Designing an antibody Fv against a Chitinophaga Activator of Hsp90 ATPase-like protein

This site on the Activator of Hsp90 ATPase-like protein from Chitinophaga posed a problem of mixed chemistry. Aromatic rings lay beside glutamines and a lysine, with a run of acidic residues nearby. A binder had to cover nonpolar surface while leaving polar groups either in water or paired with suitable partners.

Target sequence: MEGLDEPFMLKFEYKEKPHILEVRPWIQQYKISYKVTVEECEITFEEDEEGQLRAIGDKHVHAGHTVDPQLLQDIARRIQETVNGQ

Starting Fv: VH: QVQLVESGGGVVRPGRSLRLSCAASGFTSTRNLGNWVRQAPGKGLEWVAYINYDGSDKYYRDSVKGRFTISRDDSKNTLYLQMNSLRTEDTAVYYCARFLIKRDRRSRIIGVKEVWGLGTTVTVSS VL: DIVMTQSPLSLSVTPGEPASISCRSSQSLVFSNGKNALDWYLQKPGHSPQLLIYLASNRYSGVPDRFSGSGSGTEYTLKISRVEAEDVGVYYCMQAYDNRNTFGQGTKLEIK

Here is the predicted structure of the unmutated complex.
């Protein structure tokens, strides 16, 4: 598992706003999750049945703030591309 | 080839402490998951404690929580189980087990390697 | 904790005959990716446990193909198509869903 647990950075723009995000892999027995702080919310991404990463949880809300679901989908896609591009 | 050796078992009175060690030999530099599993005489397997690959997550069965502490020292390739306030119901053979999950570049599971020790006996009696 | 319940707790089998062991969990063991977090172990007399099946249906390295696992959700089955003398021991299911790897009670398999 060399390198699978190392953080990596995503740098991109979304709706003309720059984002620089640290992605932290979290490796458990039979699954890998990816943890990202987005707009001060801790978001966890995990694979669905089709092998695509999705944000996990009932609501992506912290301290009354909700992260744009489309932004979360974009982050998930970028994480997937980074992991698969290795 | 990884080989696990438990040590630190013995006979003690209730309320005392023991520290179990599980040393891995055969230098395979792998990040692995650690478990302690126990088996009372004539009884089934009972999970005791879990520690993830970097020690950031630890879990315990309810009956030992607050009394037992799992830890790892990767420089010595060793798992530990600190057992405080021992009770007669803690009497068992204690096994350590380590899990290595093999993954491809897309993080899909392609295999598993699991290694168990031979066990170390803990007897708690008055 | 997730409770694992095995059935039967004891089997006596004539060599060459099939055996089947059931395992039921108190909650679903299915991850978001559809995989079932259920492992099967064999503990032979006087030995440490050994992994037979992981993620409900994958045979561990070196395990004969007469062993097979199936099931999903809360219901799982281990089958041995033709029992051999070396299969004697206690079989355990274990949930690997939540890092608190609870075991079933065990099923003792003996040769008749």
């Amino acid at each position: 598992m060399e390198g699978l647990d190392e953080p990596f950075m995503l740098k991109f723009e979304y709706k003309e706003k720059p984002h620089i995000l640290e992605v932290r892999p979290w490796i458990q027995q039979y699954k890998i999750s990816y943890k990202v702080t987005v707009e001060e919310c801790e978001i966890t991404f995990e694979e669905d049945e089709e092998g695509q990463l999705r944000a996990i949880g009932d609501k992506h809300v912290h301290a009354g703030h909700t992260v744009d679901p489309q932004l979360l989908q974009d982050i998930a896609r970028r994480i997937q591309e980074t992991v698969n591009g290795q | 080839q990884v080989q696990l050796v438990e040590s630190g078992g013995g006979v003690v009175r209730p309320g005392r402490s023991l520290r179990l060690s599980c040393a891995a030999s055969g230098f395979t530099s792998t990040r692995n998951l650690g478990n302690w599993v126990r088996q009372a005489p004539g009884k089934g397997l009972e999970w005791v404690a879990y520690i993830n690959y970097d020690g950031s997550d630890k879990y315990y069965r309810d009956s030992v929580k607050g009394r037992f502490t799992i830890s790892r020292d990767d420089s010595k390739n060793t798992l530990y189980l600190q057992m405080n306030s021992l009770r007669t119901e803690d009497t068992a053979v204690y096994y350590c087990a380590r899990f290595l999950i093999k993954r491809d570049r897309r993080s899909r599971i392609i295999g598993v390697k699991e290694v168990w020790g031979l066990g170390t006996t803990v007897t708690v009696s008055s | 904790d997730i409770v694992m319940t095995q059935s039967p707790l004891s089997l006596s089998v004539t060599p060459g005959e099939p055996a089947s062991i059931s395992c039921r969990s108190s909650q679903s063991l299915v991850f978001s990716n559809g995989k079932n977090a259920l492992d099967w172990y064999l503990q032979k007399p006087g030995h440490s446990p050994q992994l037979l099946i992981y993620l409900a249906s994958n045979r561990y390295s070196g395990v004969p193909d007469r062993f097979s696992g199936s099931g999903s959700g809360t219901e799982y089955t281990l089958k041995i198509s033709r029992v051999e003398a070396e299969d004697v021991g206690v079989y355990y299911c274990m949930q690997a869903y939540d890092n608190r790897n609870t075991f079933g009670q065990g099923t003792k398999l003996e040769i008749k």

All structures and effects on binding described here were computed, not measured. HC and LC mark the antibody's heavy and light chains, and numbering runs sequentially along each chain.

In the starting model, the target's loop residues Q29 and Y30 sat between the antibody chains. Target Y30 was surrounded by HC I101 and I109 and LC F31, Y54, L55 and A96, and it hydrogen-bonded to LC D39. On one flank, the heavy chain met target L4, D5, W26 and I27. On the other, CDR-L1 ran along target E47 and E49.

1. LC K35Y, in CDR-L1, scored above the starting design and became the current lead. The lysine had made no steady target contact, and the tyrosine only grazed target Y30. Elsewhere, HC R103 gained hydrogen bonds to the backbone of target Q29 and Y30. With so little direct contact, the benefit may have been indirect, perhaps through better seating of the target loop.

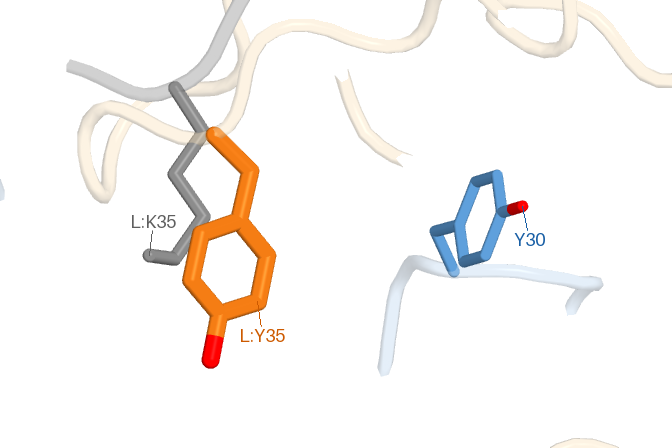
LC K35Y is shown beside target Y30, with the old side chain gray, the new one orange and target residues blue. Only one of the repeated predictions is pictured each time, with dashes for its possible hydrogen bonds; a bond that most other predictions lack is treated as absent in the text.

2. HC S56N in CDR-H2, together with HC F99L in CDR-H3, left predicted binding essentially unchanged, and neither was kept. The asparagine lost the serine's faint contact with target W26, while the leucine rested against target Y30 as the phenylalanine had. Packing between HC D57 and target W26, and between HC R106 and target N84, also disappeared. An aromatic ring at HC 99 did not appear necessary for reaching target Y30.

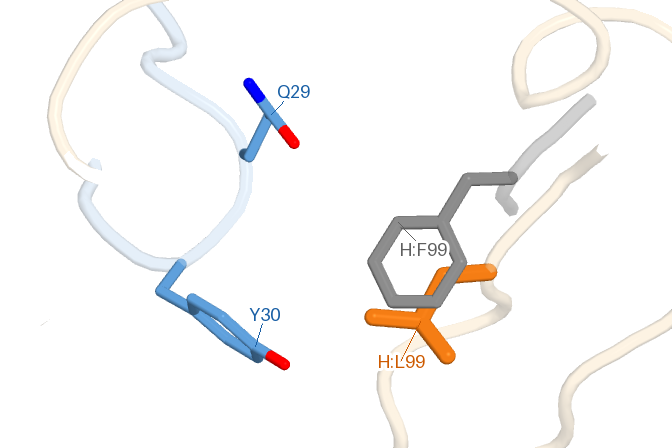
HC F99L is shown with target Q29 and Y30.

3. HC D104I, in CDR-H3, scored far below the current lead. The aspartate had only brushed target M1 and L4, and the mutant could not be placed reliably on the target. Such slight contacts did not explain the loss. Aspartate often supports turns, so a branched hydrophobic replacement may have disturbed the loop that presented neighbouring HC R103.

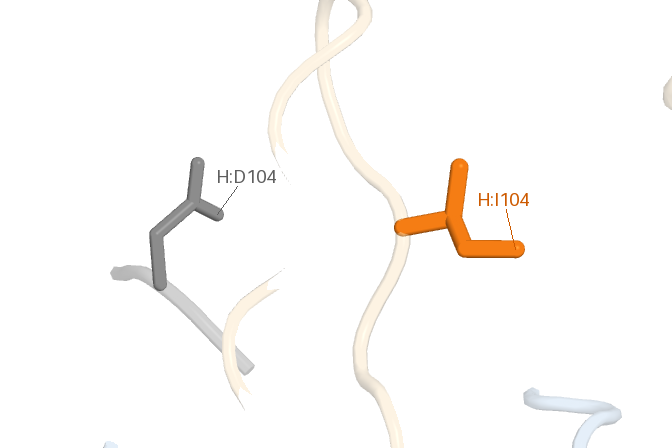
HC D104I is laid onto the earlier design's pose, with no target residue near enough to draw.

4. With HC I101V and HC K102N, both in CDR-H3, the mutant scored about level with the current lead, which stayed in place. The shorter valine still lay against target Y30 but no longer against Q29, and HC R103 lost its hydrogen bond to the target Q29 backbone. Neither lysine nor asparagine at HC 102 engaged the target steadily. Keeping a hydrophobic neighbour for target Y30 may have been enough.

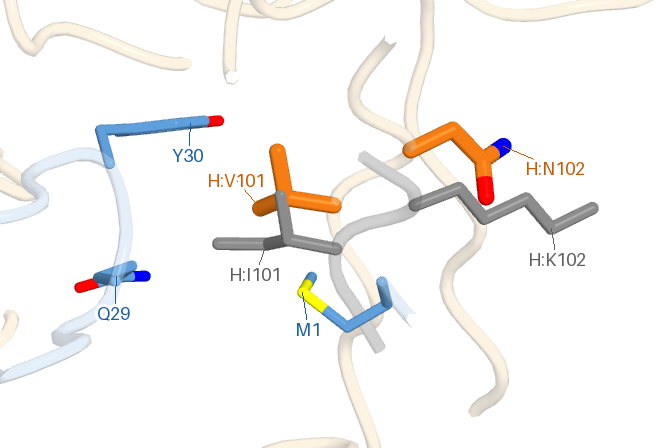
HC I101V and K102N are shown with target M1, Q29 and Y30.

5. HC R31L in CDR-H1 and LC S32F in CDR-L1 improved predicted binding, and both were carried forward. HC 31 exchanged a salt bridge to target D5 for packing against L4, D5 and I27. LC 32 gave up hydrogen bonds to the backbone of target E47 and E49, and its new ring spread across E46, E47, D48, R54 and I56. HC R103 also lost its bond to the target Y30 backbone. Charged side chains have nonpolar stems, so even an acidic strand can offer a ring a useful surface. This mutant alone could not show how the two substitutions shared the gain.

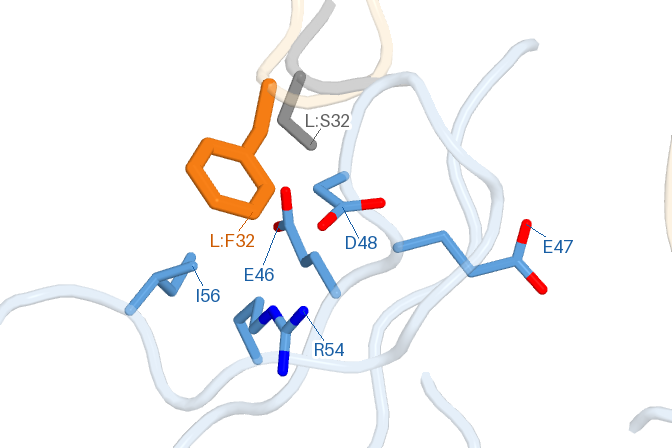
LC S32F is shown with target E46, E47, D48, R54 and I56.

6. The modelled interaction got stronger with HC S107G, in CDR-H3, and this mutant became the current lead. The serine had skimmed target L4, I32, Y34 and V83, whereas the glycine skimmed only L4 and I32. HC L31 also stopped packing against target L4. No new contact accounted for the gain. Glycine allows backbone angles that other residues disfavor, which may have eased the fit of the loop.

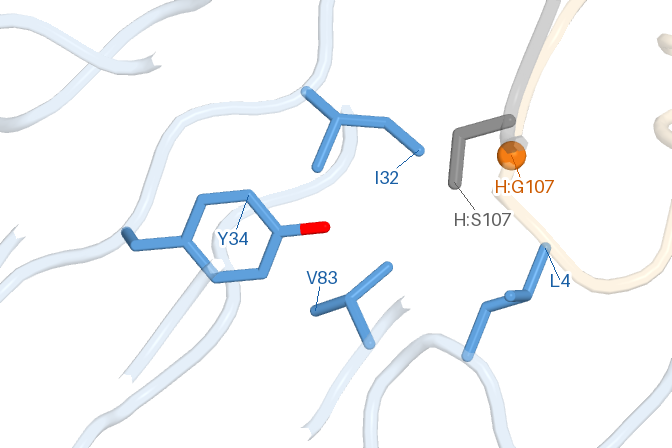
HC S107G is shown with target L4, I32, Y34 and V83.

7. LC F32S, which restored the starting residue, was expected to reduce affinity, so the phenylalanine stayed. The serine recovered its hydrogen bonds to the backbone of target E47 and E49 and added one to E46, while HC L31 gained packing against target D5. However, the ring's broad contact with target E46, E47, D48, R54 and I56 was gone. This substitution isolated the value of LC F32. Hydrogen bonds at a surface must compete with water, and here they were apparently worth less than the area covered by the ring.

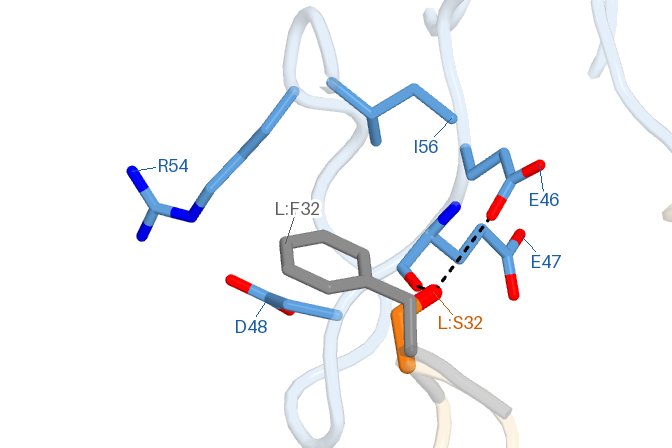
LC F32S is shown against target E46, E47, D48, R54 and I56.

8. HC Y59N in CDR-H2, paired with LC F32H, reduced predicted binding and was set aside. HC 59 lost a marginal contact with target Q28. The histidine made a main-chain hydrogen bond with target E49 but retained packing only against I56. Elsewhere, LC N33 settled against target E47, and HC D57 lost its hydrogen bond to target W26. A smaller, more polar ring plausibly covered the strand less well, in line with the serine result, although the heavy-chain substitution may have contributed.

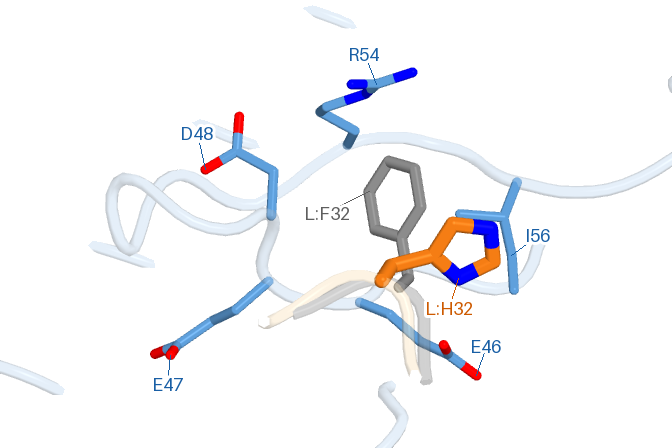
LC F32H is shown with target E46, E47, D48, R54 and I56.

9. HC R103G, in CDR-H3, was expected to hurt binding severely. The arginine had lain against target L4 and I32 while hydrogen-bonding to the backbone of Q28 and Q29. Without it, the model gave no dependable arrangement of the complex. Arginine combines a long nonpolar stem with a hydrogen-bonding tip, and glycine offers neither. Added loop flexibility may have compounded the loss.

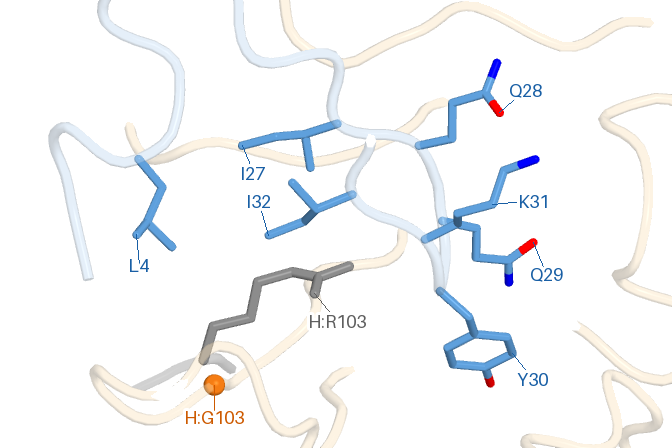
HC R103G is laid onto the earlier design's pose, with target L4, I27, Q28, Q29, Y30, K31 and I32.

10. The mutant carrying HC I109V in CDR-H3 and LC F31W in CDR-L1 scored below the current lead. Both positions kept their partners, target Y30 for HC 109 and target Y30 and K31 for LC 31. New contacts even appeared, as HC Y50 met target Q29, LC Y54 met target Y30, and HC R103 bonded to the target Y30 backbone. The contacts therefore did not explain the decline. Resizing the side chains around target Y30 may have worsened the fit, but neither substitution was tested alone.

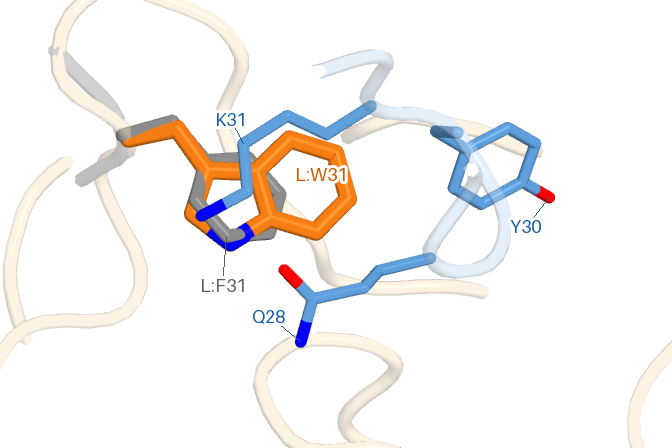
LC F31W is shown with target Q28, Y30 and K31.

11. HC L31S and HC F99M together were expected to enhance affinity, and both entered the current lead. By this stage the leucine made only glancing contact with target M1 and I27, whereas the serine packed against M1. The phenylalanine at HC 99 had been just within reach of target Q29, whereas the methionine pressed against Y30. HC Y53 also gained contact with target M1, although HC D54 came near the like-charged target D5 and HC D57 lost its hydrogen bond to target W26. A flexible methionine may have fitted the pocket better, or a small serine may have let the target's N-terminus approach.

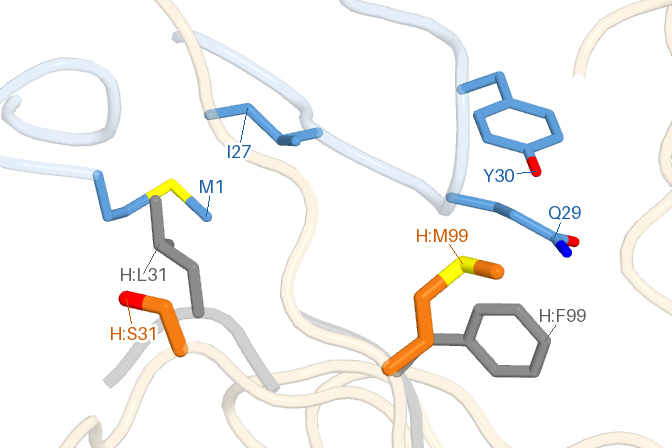
HC L31S and F99M are shown with target M1, I27, Q29 and Y30.

12. HC G107S combined with LC F31R made the modelled interaction much weaker. The arginine lost the phenylalanine's contact with target Y30 and put a positive charge beside target K31. The serine rested against target I32. HC Y53 lost its packing with target M1 and its hydrogen bond to D5, while HC D54 no longer sat near that aspartate. Serine at HC 107 had already scored below glycine, so it probably explained part of the drop, with charge repulsion and lost aromatic packing likely adding to it.

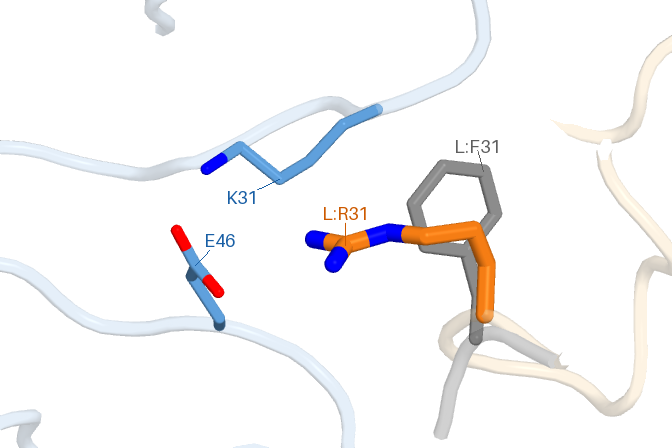
LC F31R is shown with target K31 and E46, with the old binder laid onto the new pose.

13. Predicted binding was about the same after HC Y50F, in CDR-H2, and the tyrosine was retained. Removing the hydroxyl eliminated a hydrogen bond to the target Q29 backbone and left the ring only loosely touching that residue. HC R106 lost its packing with target N84, and LC N99 its bond to target Q28, while HC D57 regained its bond to target W26. The hydroxyl seemed dispensable, perhaps because nearby polar contacts could rearrange.

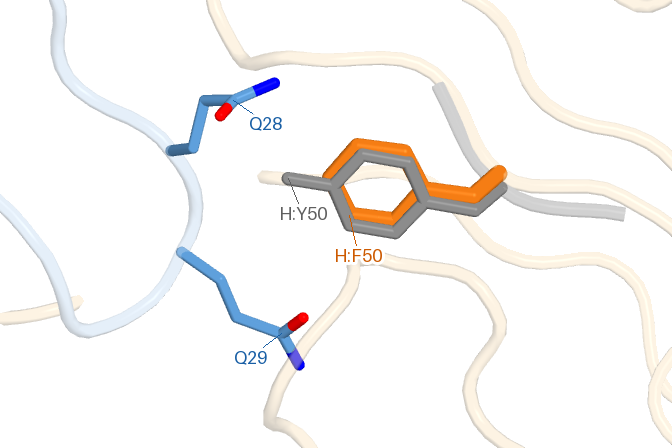
HC Y50F is shown with target Q28 and Q29.

14. HC D57Y, also in CDR-H2, was expected neither to help nor to hurt, and it was not adopted. The aspartate had packed against target W26 and hydrogen-bonded to Q28. The tyrosine packed against both and hydrogen-bonded to W26 instead. Very different side chains thus appeared to serve this strand about equally well.

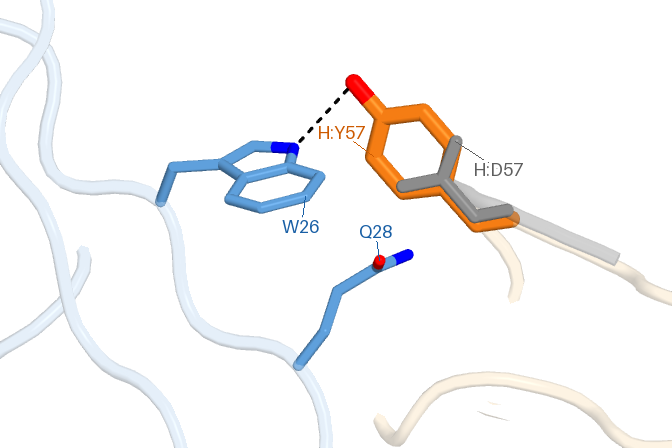
HC D57Y is shown with target W26 and Q28.

15. HC I101Y, in CDR-H3, weakened the modelled interaction. The tyrosine kept the isoleucine's packing against target Q29 and Y30 and added a hydrogen bond to Q29. Around it, HC Y50 and N52 lost their bonds to the backbone of target Q29 and I27, respectively, and HC D57 switched its bond from target Q28 to W26. HC R103 gained a bond to the target Q28 backbone, and HC R105 reached target N84. Since valine had been tolerated in mutant 4, the likely problem was bulk, with the ring shifting the target against CDR-H2.

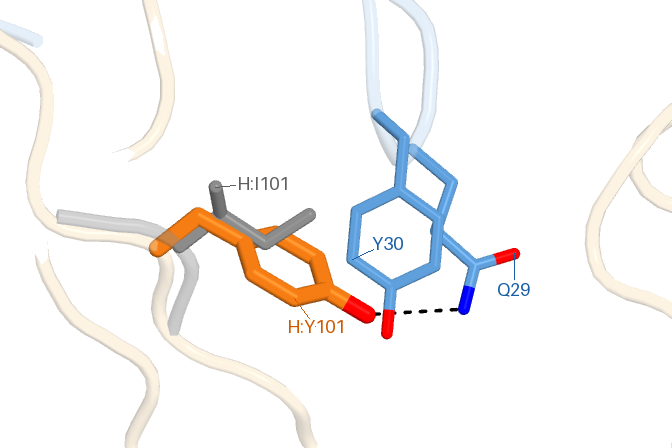
HC I101Y is shown with target Q29 and Y30.

16. LC F32W and LC G34R, both in CDR-L1, sharply reduced predicted binding. The tryptophan lay against target K31, I32 and E47, abandoning the phenylalanine's contacts with E46, D48, R54 and I56. The glycine had lightly touched target E49, and the arginine found no steady partner. HC M99 lost target Y30, and LC N33 lost its main-chain bond to target E47. New contacts, including HC R103 with the target Y30 backbone and LC N33 with target E50, did not compensate. Either the larger ring or the loss of glycine could have reshaped the loop.

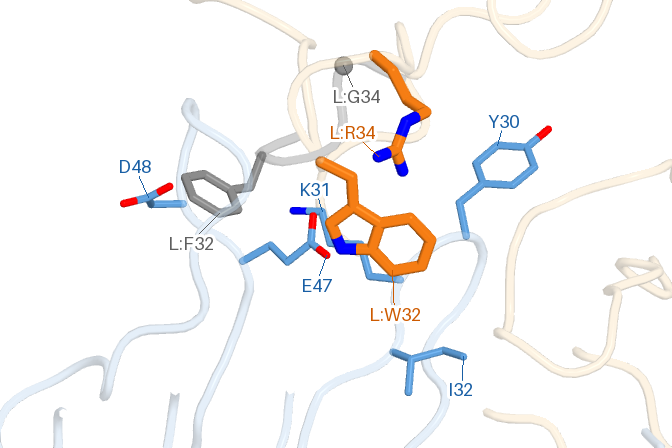
LC F32W and G34R are shown with target Y30, K31, I32, E47 and D48, with the old binder laid onto the new pose.

The best design overall was mutant 11, which scored far above the start and had a confidently predicted interface. It differed from the start by HC R31S, F99M and S107G and by LC S32F and K35Y.

Final Fv: VH: QVQLVESGGGVVRPGRSLRLSCAASGFTSTSNLGNWVRQAPGKGLEWVAYINYDGSDKYYRDSVKGRFTISRDDSKNTLYLQMNSLRTEDTAVYYCARMLIKRDRRGRIIGVKEVWGLGTTVTVSS VL: DIVMTQSPLSLSVTPGEPASISCRSSQSLVFFNGYNALDWYLQKPGHSPQLLIYLASNRYSGVPDRFSGSGSGTEYTLKISRVEAEDVGVYYCMQAYDNRNTFGQGTKLEIK

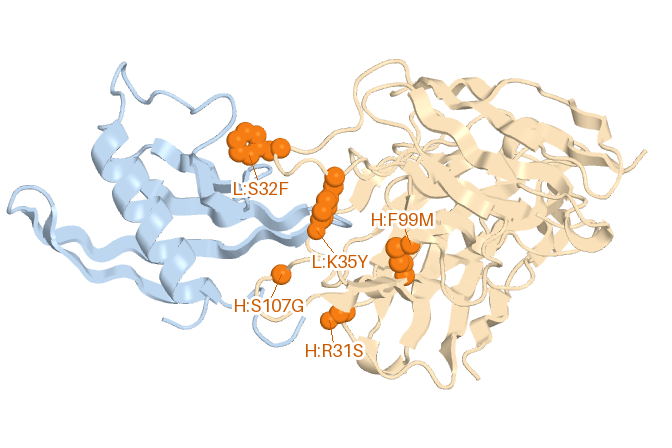
The whole final complex is shown with the target pale blue, the binder pale orange and the side chains that differ from the start as orange spheres.

Taken together, the predictions favored a snug, mostly hydrophobic pocket for target Y30, formed by HC M99, I101 and I109 and LC F31, L55 and A96, with LC D39 supplying a hydrogen bond. They favored arginine at HC 103, which joined packing against target L4 and I32 to backbone hydrogen bonding. In the same loop they favored aspartate at HC 104 and glycine at HC 107, probably for reasons of shape. In CDR-L1 they preferred tyrosine at LC 35, and phenylalanine at LC 32 to cover the acidic strand and neighbouring target R54 and I56. Serine at HC 31 and methionine at HC 99 were supported only as a pair, while HC 50 and 57 allowed some latitude.

The predictions argued against glycine at HC 103, isoleucine at HC 104, a bulky ring at HC 101 and a small polar residue at LC 32. Less certainly, because the substitutions came in pairs, they also disfavored a positive charge beside target K31 and tryptophan at LC 31 or 32. At this site, side-chain size and fit appeared to be better guides to predicted binding than added hydrogen bonds.